# Side-chain replacements in a minibinder against a nucleotidyltransferase domain protein

The target was a polymerase beta nucleotidyltransferase domain-containing protein from *Candidatus* Oleimmundimicrobium sp., possibly just one domain of it.

Target sequence: MREVATRSGQPIRAAQRELARLEAAGLLSHTIDGNRKYYQINKNCPIFPELKAIFLKTFALGDTLRQHLSQVEKDIVVAFIYGSYAKAQEAATSDIDLFVVGDITASELSKALSPAKEVLGREINAVAMPPRELRAKVKAQNHFVLTILSEPKVFLIGNDDDLKAITG

Starting 79-residue minibinder: SLLDYYRSVAEDFVRGAKSEEEASMIRFGYRTFLNLARQFTSDDMSDEEKERVIARGGAIFVLFLLLLNEEATIPIEIQ

Predicted complex (target, then binder):
């Protein structure tokens, strides 16, 4: 892909236009100081608490999962959501597909995730394996593992570099 | 680039986060924005169309950040 040349003001104009749309809808306000606008939430917006709740349950679904995984984070090298959620193809009732690499038993993982299931109102299908097993399955050309490694991921613990370090 | 702008906004919010919980929410929100931007853009789109999609997703991400911290502001250059 050809890198888009940065021109003075052009990326800013697109962002500014969309922020202005949110302001026109009553969600944001701004002040001006020098050559910058400073956007803030419009505290007069009557649906602010409802918007925040919706964003936390939808836009930040993975952070809710991460918070519950934090109890066992020491035993996890990498954890990510895959499947329909990661591909932005999720239906409201879709299960959440979670892949965990670490020294953690299925029982420990299930226990940590049980409260998240209640909060989110959705089933969580978790797969867990230690790093040695993941490497072995990649070397053996396991279809499931190779497919997951090639698909979009939403990381909860670790990142893509950490995953690559495991699989070589 | 437009993605660079939103990355810098996310990084600033992480640095200013009042707790690791808040920082984690910011990082996840940013990753969600990136995943949605990737999903809703394609090589068939013009650069202008891609920019519009990214800018709209980015504005929603900014709204999320400001909902997390009502006292925060997001700077954007006028000129």
């Amino acid at each position: 892909m050809r890198e888009v040349a940065t021109r003075s003001g052009q990326p800013i104009r697109a962002a500014q236009r969309e922020l202005a749309r949110l302001e026109a809808a009553g969600l944001l306000s701004h002040t001006i100081d020098g050559n910058r606008k400073y956007y803030q939430i419009n505290k007069n917006c009557p649906i602010f608490p409802e918007l925040k709740a919706i964003f936390l349950k939808t836009f930040a679904l993975g952070d809710t999962l991460r918070q519950h995984l934090s109890q066992v984070e020491k035993d996890i090298v990498v954890a990510f959501i895959y499947g329909s959620y990661a591909k932005a193809q999720e239906a409201a009732t879709s299960d959440i597909d979670l892949f965990v690499v670490g020294d953690i038993t299925a029982s420990e993982l299930s226990k940590a995730l049980s409260p998240a299931k209640e909060v989110l109102g959705r089933e969580i299908n978790a797969v867990a394996m230690p790093p040695r097993e993941l490497r072995a399955k990649v070397k053996a050309q396991n279809h499931f593992v190779l497919t997951i490694l090639s698909e979009p991921k939403v990381f909860l613990i670790g990142n893509d570099d950490d995953l690559k370090a495991i699989t070589g | 680039s437009l993605l660079d702008y939103y990355r810098s906004v996310a990084e600033d919010f992480v640095r200013g986060a009042k707790s690791e919980e808040e920082a984690s929410m910011i990082r996840f929100g940013y990753r969600t924005f990136l995943n949605l931007a990737r999903q809703f853009t394609s090589d068939d789109m013009s650069d202008e169309e891609k920019e519009r999609v990214i800018a709209r997703g980015g504005a929603i991400f900014v709204l999320f950040l400001l909902l997390l911290n009502e006292e925060a502001t997001i700077p954007i250059e006028i000129q």

The target's site combined a hydrophobic helical surface around Phe55 and Phe59, charged residues such as Glu18 and Asp63, and strands around Tyr39 and Phe155. The binder met it with three helices and a short strand. All structures and outcomes here were computed rather than measured.

## Mutant 1: glycine in place of Ala59

Carrying this replacement, the binder formed a stronger predicted interaction than the starting design did. Ala59, in binder helix 3, had rested against target Glu18, whereas glycine only grazed Glu18 and Leu22. Removing a methyl group may have let the helix settle differently, but the contacts did not explain the gain. This mutant became the running best.

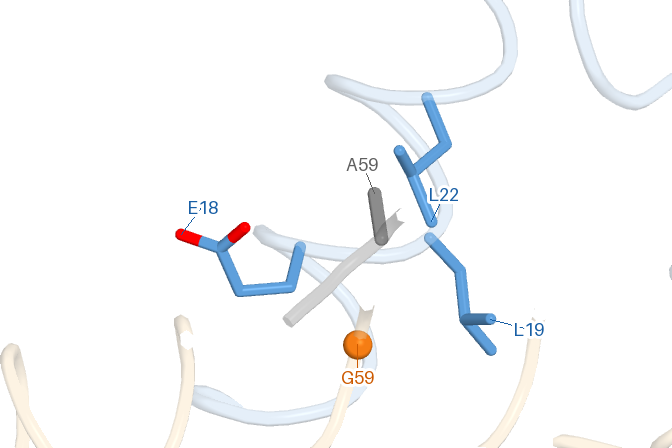
Glycine (orange) in place of binder Ala59 (gray), with target Glu18, Leu19 and Leu22 (blue). Here and below, any dashes link polar atoms that lie close in one sampled model; only those that persist from model to model count as bonds in the text.

## Mutant 2: asparagine in place of Arg38, tyrosine in place of Phe64

The predicted effect of this pair was unfavorable for binding. In helix 2, Asn38 traded arginine's faint contacts with target Asn159 and Asp161 for a hydrogen bond to the target's Ala88 backbone. In helix 3, Tyr64 kept phenylalanine's contacts with target Phe55 and Phe59. A hydroxyl may be costly on that oily surface, although neither replacement was tested alone.

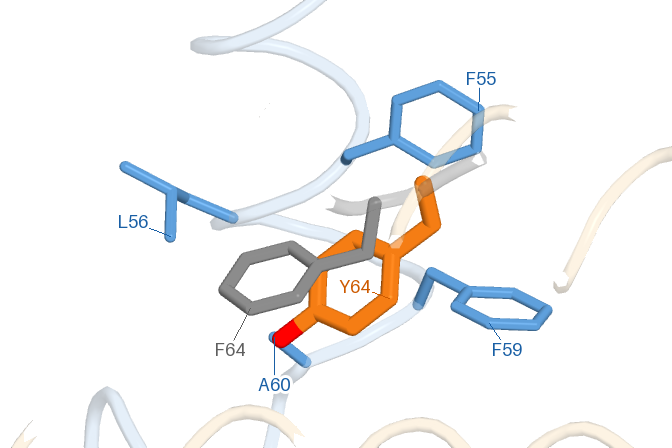
Tyrosine in place of binder Phe64, with target Phe55, Leu56 and Phe59.

## Mutant 3: tryptophan in place of Leu63, valine in place of Ile74

Introduced together, these replacements were a predicted improvement for binding. Leu63, in helix 3, had touched target Leu27, while the larger tryptophan also reached Leu28, Ile41 and Phe55. In the binder's strand, Val74 preserved the backbone hydrogen bond to target Tyr39. Either the broader hydrophobic contact or the smaller strand residue could have helped, and both were carried forward.

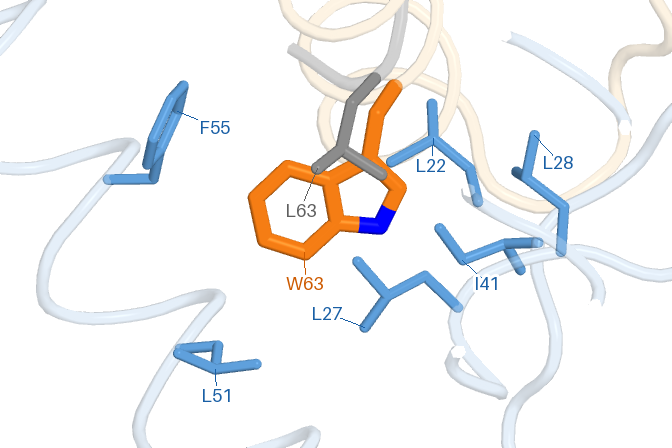
Tryptophan in place of binder Leu63, with target Leu27, Leu28, Ile41 and Phe55.

## Mutant 4: glutamate in place of Arg15, glutamine in place of Asn35

As a result of these replacements, much predicted affinity was lost. Asn35, in helix 2, had lain against target Phe155 and Asn159. The longer glutamine stayed on Phe155 and hydrogen-bonded to its backbone, but left Asn159. Position 15, in helix 1, had no lasting target contact in either form, though reversing its charge might have mattered indirectly.

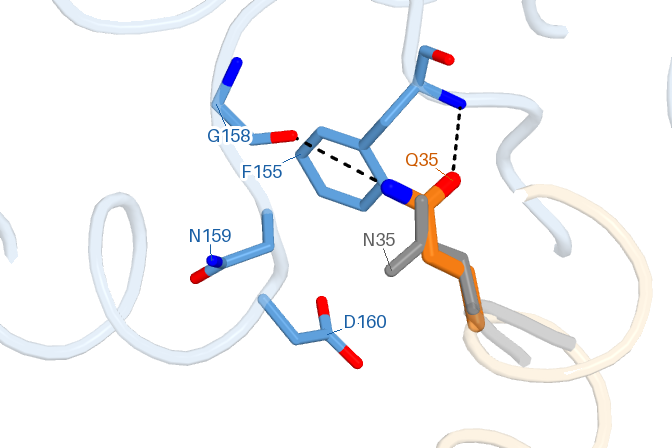
Glutamine in place of binder Asn35, with target Phe155 and Asn159.

## Mutant 5: phenylalanine in place of Leu2 and Leu66, glutamine in place of Gly29

Against the target, this form was predicted to perform far worse than the running best. Binder Leu2 had contacted target Pro11 and Ala15, Gly29 had skimmed target Phe59, and Leu66 had met target Gln40 and Ile41. All three grew, so crowding was plausible, but the mutant could not be placed reliably and its contacts remained unknown.

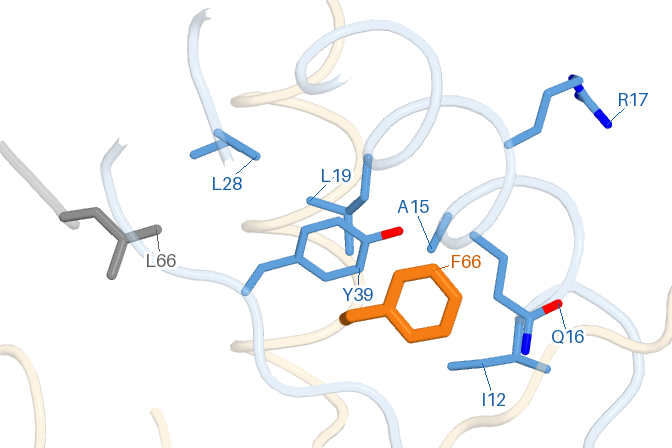
Phenylalanine in place of binder Leu66, overlaid on the earlier design's pose, with target Leu19, Leu28 and Tyr39.

## Mutant 6: threonine in place of Ser24

Modelling suggested that this replacement greatly hindered recognition of the target. Ser24, in helix 2, had hydrogen-bonded to target Asp63, Arg66 and Gln67, but threonine held no stable contact. Both residues carry a hydroxyl, so the extra methyl group probably kept it from fitting this polar cluster. Even a conservative replacement can disturb hydrogen-bond geometry.

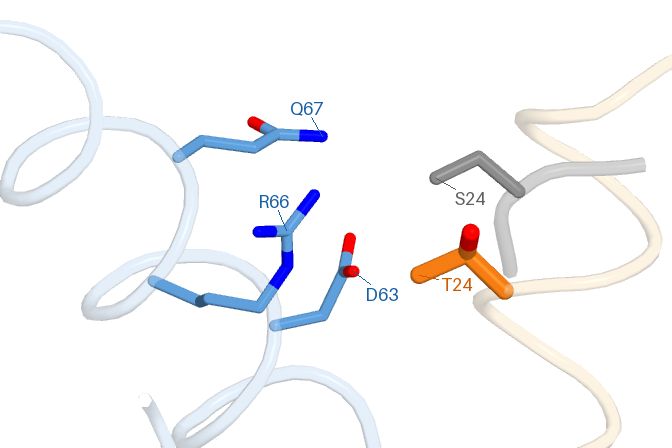
Threonine in place of binder Ser24, with target Asp63, Arg66 and Gln67.

## Mutant 7: glutamate in place of Ser8 and Arg15, leucine in place of Trp63

With these replacements, the binder's predicted interaction was far weaker than that of the running best. Leu63 kept target Leu27 and Phe55 but gave up Leu28 and Ile41. In helix 1, neither old residue had engaged the target, and of the glutamates only Glu8 brushed it, at Thr6. Glu15 had now appeared in two large losses, which made it suspect without isolating it.

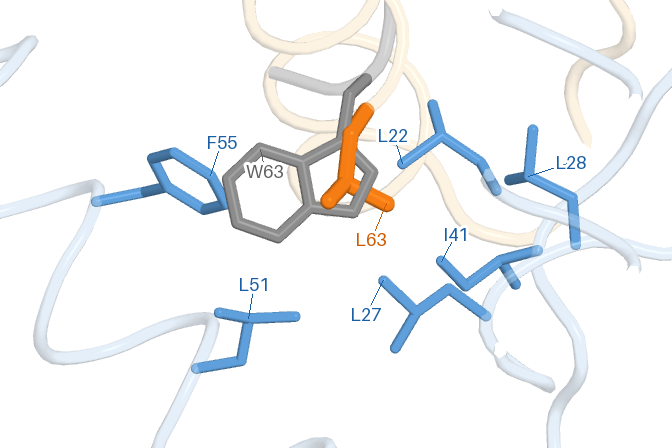
Leucine in place of binder Trp63, with target Leu27, Leu28, Ile41 and Phe55.

## Mutant 8: alanine in place of Val62, leucine in place of Trp63, isoleucine in place of Val74

The computed effect of this set was roughly neutral for binding. In helix 3, Ala62 nearly lost valine's contact with target Leu19, and Leu63 again covered less than tryptophan. Ile74 kept the backbone bond to target Tyr39. New contacts, such as binder Leu67 with target Leu51, may have compensated. Tryptophan thus looked dispensable, although the running best stayed unchanged.

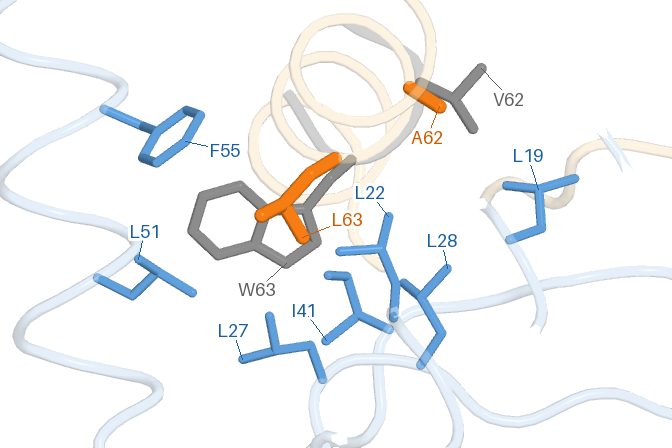
Leucine in place of binder Trp63 and alanine in place of Val62, with target Leu19, Leu27 and Phe55.

## Mutant 9: threonine in place of Phe28

On its own, this replacement was a large setback for predicted binding. Phe28, in helix 2, had spanned target Phe59, Gly62, Asp63 and Leu156, while threonine scarcely reached Asp63. Binder Ser24 also lost its hydrogen bonds to target Asp63 and Gln67. The ring probably both filled space and held its neighbor in position.

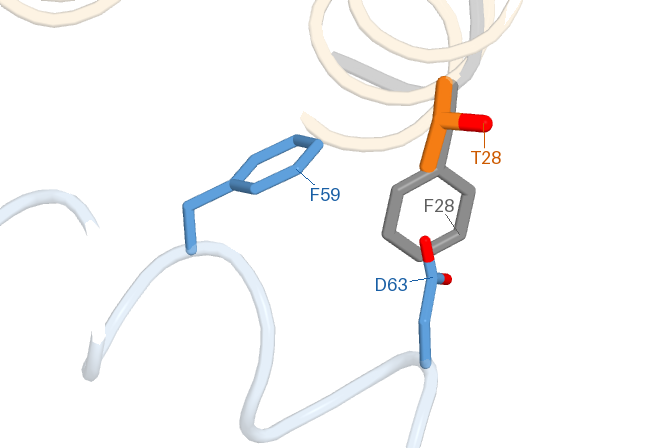
Threonine in place of binder Phe28, with the old binder overlaid on the new pose beside target Phe59 and Asp63.

## Mutant 10: tyrosine in place of Thr32, asparagine in place of Arg56

With this pair, predicted affinity fell sharply. Tyr32, in helix 2, kept threonine's contact with target Val154 and added Phe59. In helix 3, Arg56 had formed a salt bridge with target Glu18, which short, neutral asparagine could not supply. Losing that bridge was a plausible cause, though tyrosine's bulk could also have contributed.

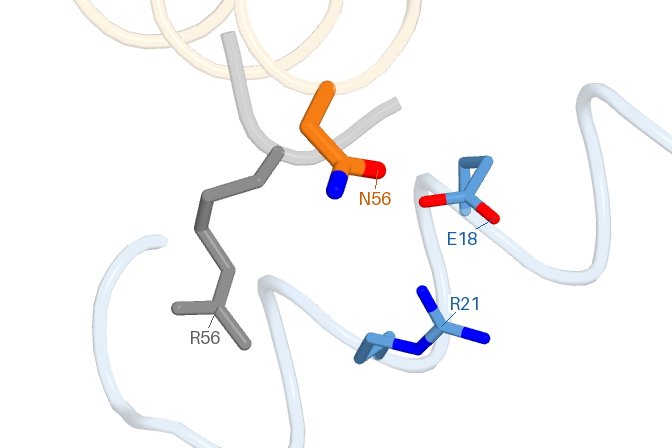
Asparagine in place of binder Arg56, with target Glu18 and Arg21.

## Mutant 11: glutamine in place of Leu36, alanine in place of Gly59, leucine in place of Trp63

This form was predicted to perform better against the target than the running best. Ala59 regained target Glu18, and Leu63 kept target Leu27 and Phe55 while releasing Leu28 and Ile41. In helix 2, Leu36 had only grazed target Lys153, and glutamine made no persistent contact. A polar residue may have suited that peripheral position, but the contacts offered no clear explanation. All three replacements were carried forward.

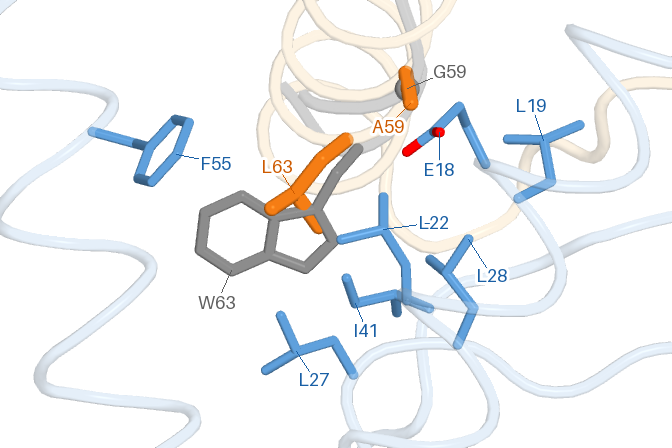
Leucine in place of binder Trp63 and alanine in place of Gly59, with target Glu18, Leu27 and Phe55.

## Mutant 12: methionine in place of Gly29, tyrosine in place of Ala55 and Ile78

The model suggested that these replacements hindered recognition. Met29 pressed on target Phe59, which glycine had hardly reached, and Tyr55 extended from target Ala14 to Pro11 and Ala15. Near the binder's end, Tyr78 kept isoleucine's contacts and added a hydrogen bond to the backbone of target Gly34. However, binder Ile60 and Leu63 both lost target Phe55, so the added bulk may have displaced helix 3.

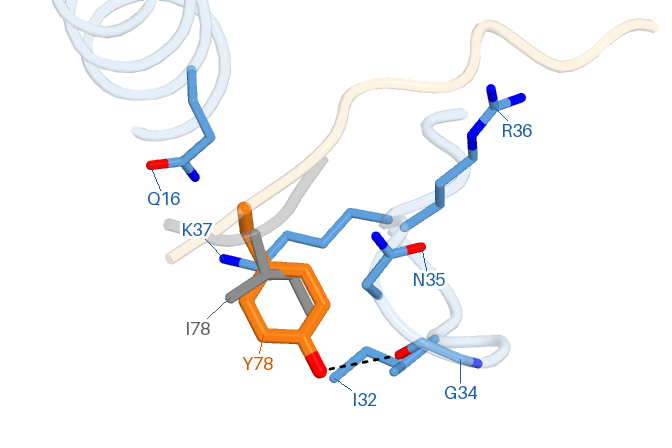
Tyrosine in place of binder Ile78, with target Ile32, Gly34, Asn35 and Lys37.

## Mutant 13: valine in place of Phe64

Carrying valine here, the binder formed a weaker predicted interaction than the running best. Phe64 had covered target Phe55, Leu56 and Phe59. Valine missed Leu56, and binder Ile60 also lost target Phe55. This patch seemed to need reach as well as hydrophobicity.

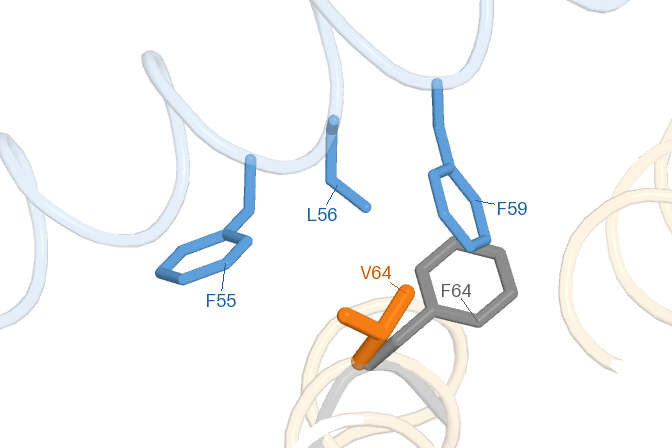
Valine in place of binder Phe64, with target Phe55, Leu56 and Phe59.

## Mutant 14: methionine in place of Leu2, leucine in place of Tyr5, arginine in place of Ala59

The modelled effect was unfavorable for binding. In helix 1, Met2 kept leucine's contacts, but Leu5 lost most of tyrosine's hold on target Ile12 and Ala15. Arg59 gained a salt bridge to target Glu18 while approaching the target's positive Arg21. Repulsion, crowding or the missing ring could each have outweighed the bridge.

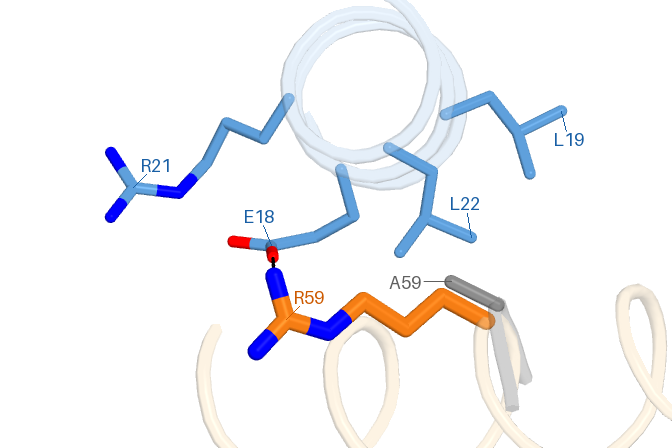
Arginine in place of binder Ala59, with target Glu18, Arg21 and Leu22.

## Mutant 15: glycine in place of Asn35, arginine in place of Glu51, isoleucine in place of Ala59

Together, these replacements were a predicted setback for binding. Gly35 gave up target Phe155 and Asn159, and glycine also tends to destabilize helices. In helix 3, Arg51 firmed up a faint contact with target Pro11, and Ile59 reached beyond target Glu18 to Leu19 and Leu22. Binder Arg56 no longer lay against Glu18, hinting at crowding, though no single cause was isolated.

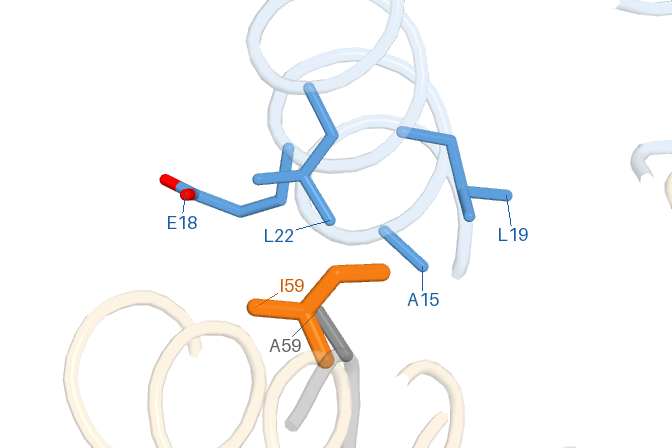
Isoleucine in place of binder Ala59, with target Glu18, Leu19 and Leu22.

## The resulting design and what the target wants

Mutant 11 was the overall best, with far better predicted binding than the start. Because positions 59 and 63 had reverted, it differed only by glutamine in place of Leu36 and valine in place of Ile74.

Final sequence: SLLDYYRSVAEDFVRGAKSEEEASMIRFGYRTFLNQARQFTSDDMSDEEKERVIARGGAIFVLFLLLLNEEATVPIEIQ

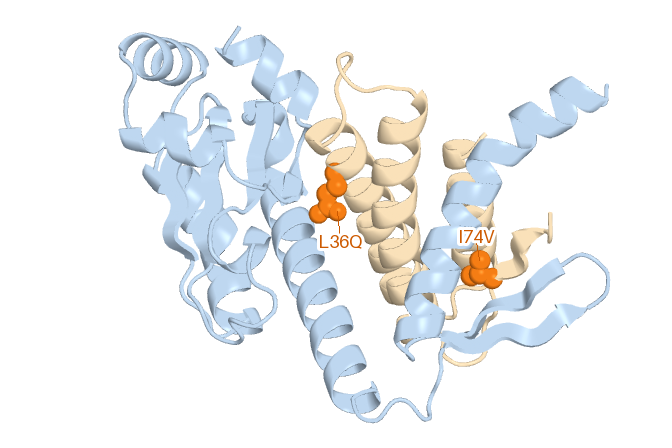
The whole final complex, with the target pale blue, the binder pale orange and side chains that differ from the start as orange spheres.

The clearest preferences came from single replacements. The predictions favored a small hydroxyl at binder position 24, facing target Asp63, Arg66 and Gln67, and phenylalanine at binder positions 28 and 64, around target Phe59.

More tentatively, they favored asparagine at binder position 35, arginine at 56 opposite target Glu18, glycine or alanine at 59, and leucine or tryptophan at 63. The best design also had polar Gln36 at the periphery and Val74 in a strand paired with the target's backbone.

The predictions argued against branching at binder position 24 and shrinking the rings at 28 or 64. On evidence from combined replacements only, they also disfavored glutamate at 15, tyrosine at 64, and bulk at 29 or 59, even where that bulk added contacts.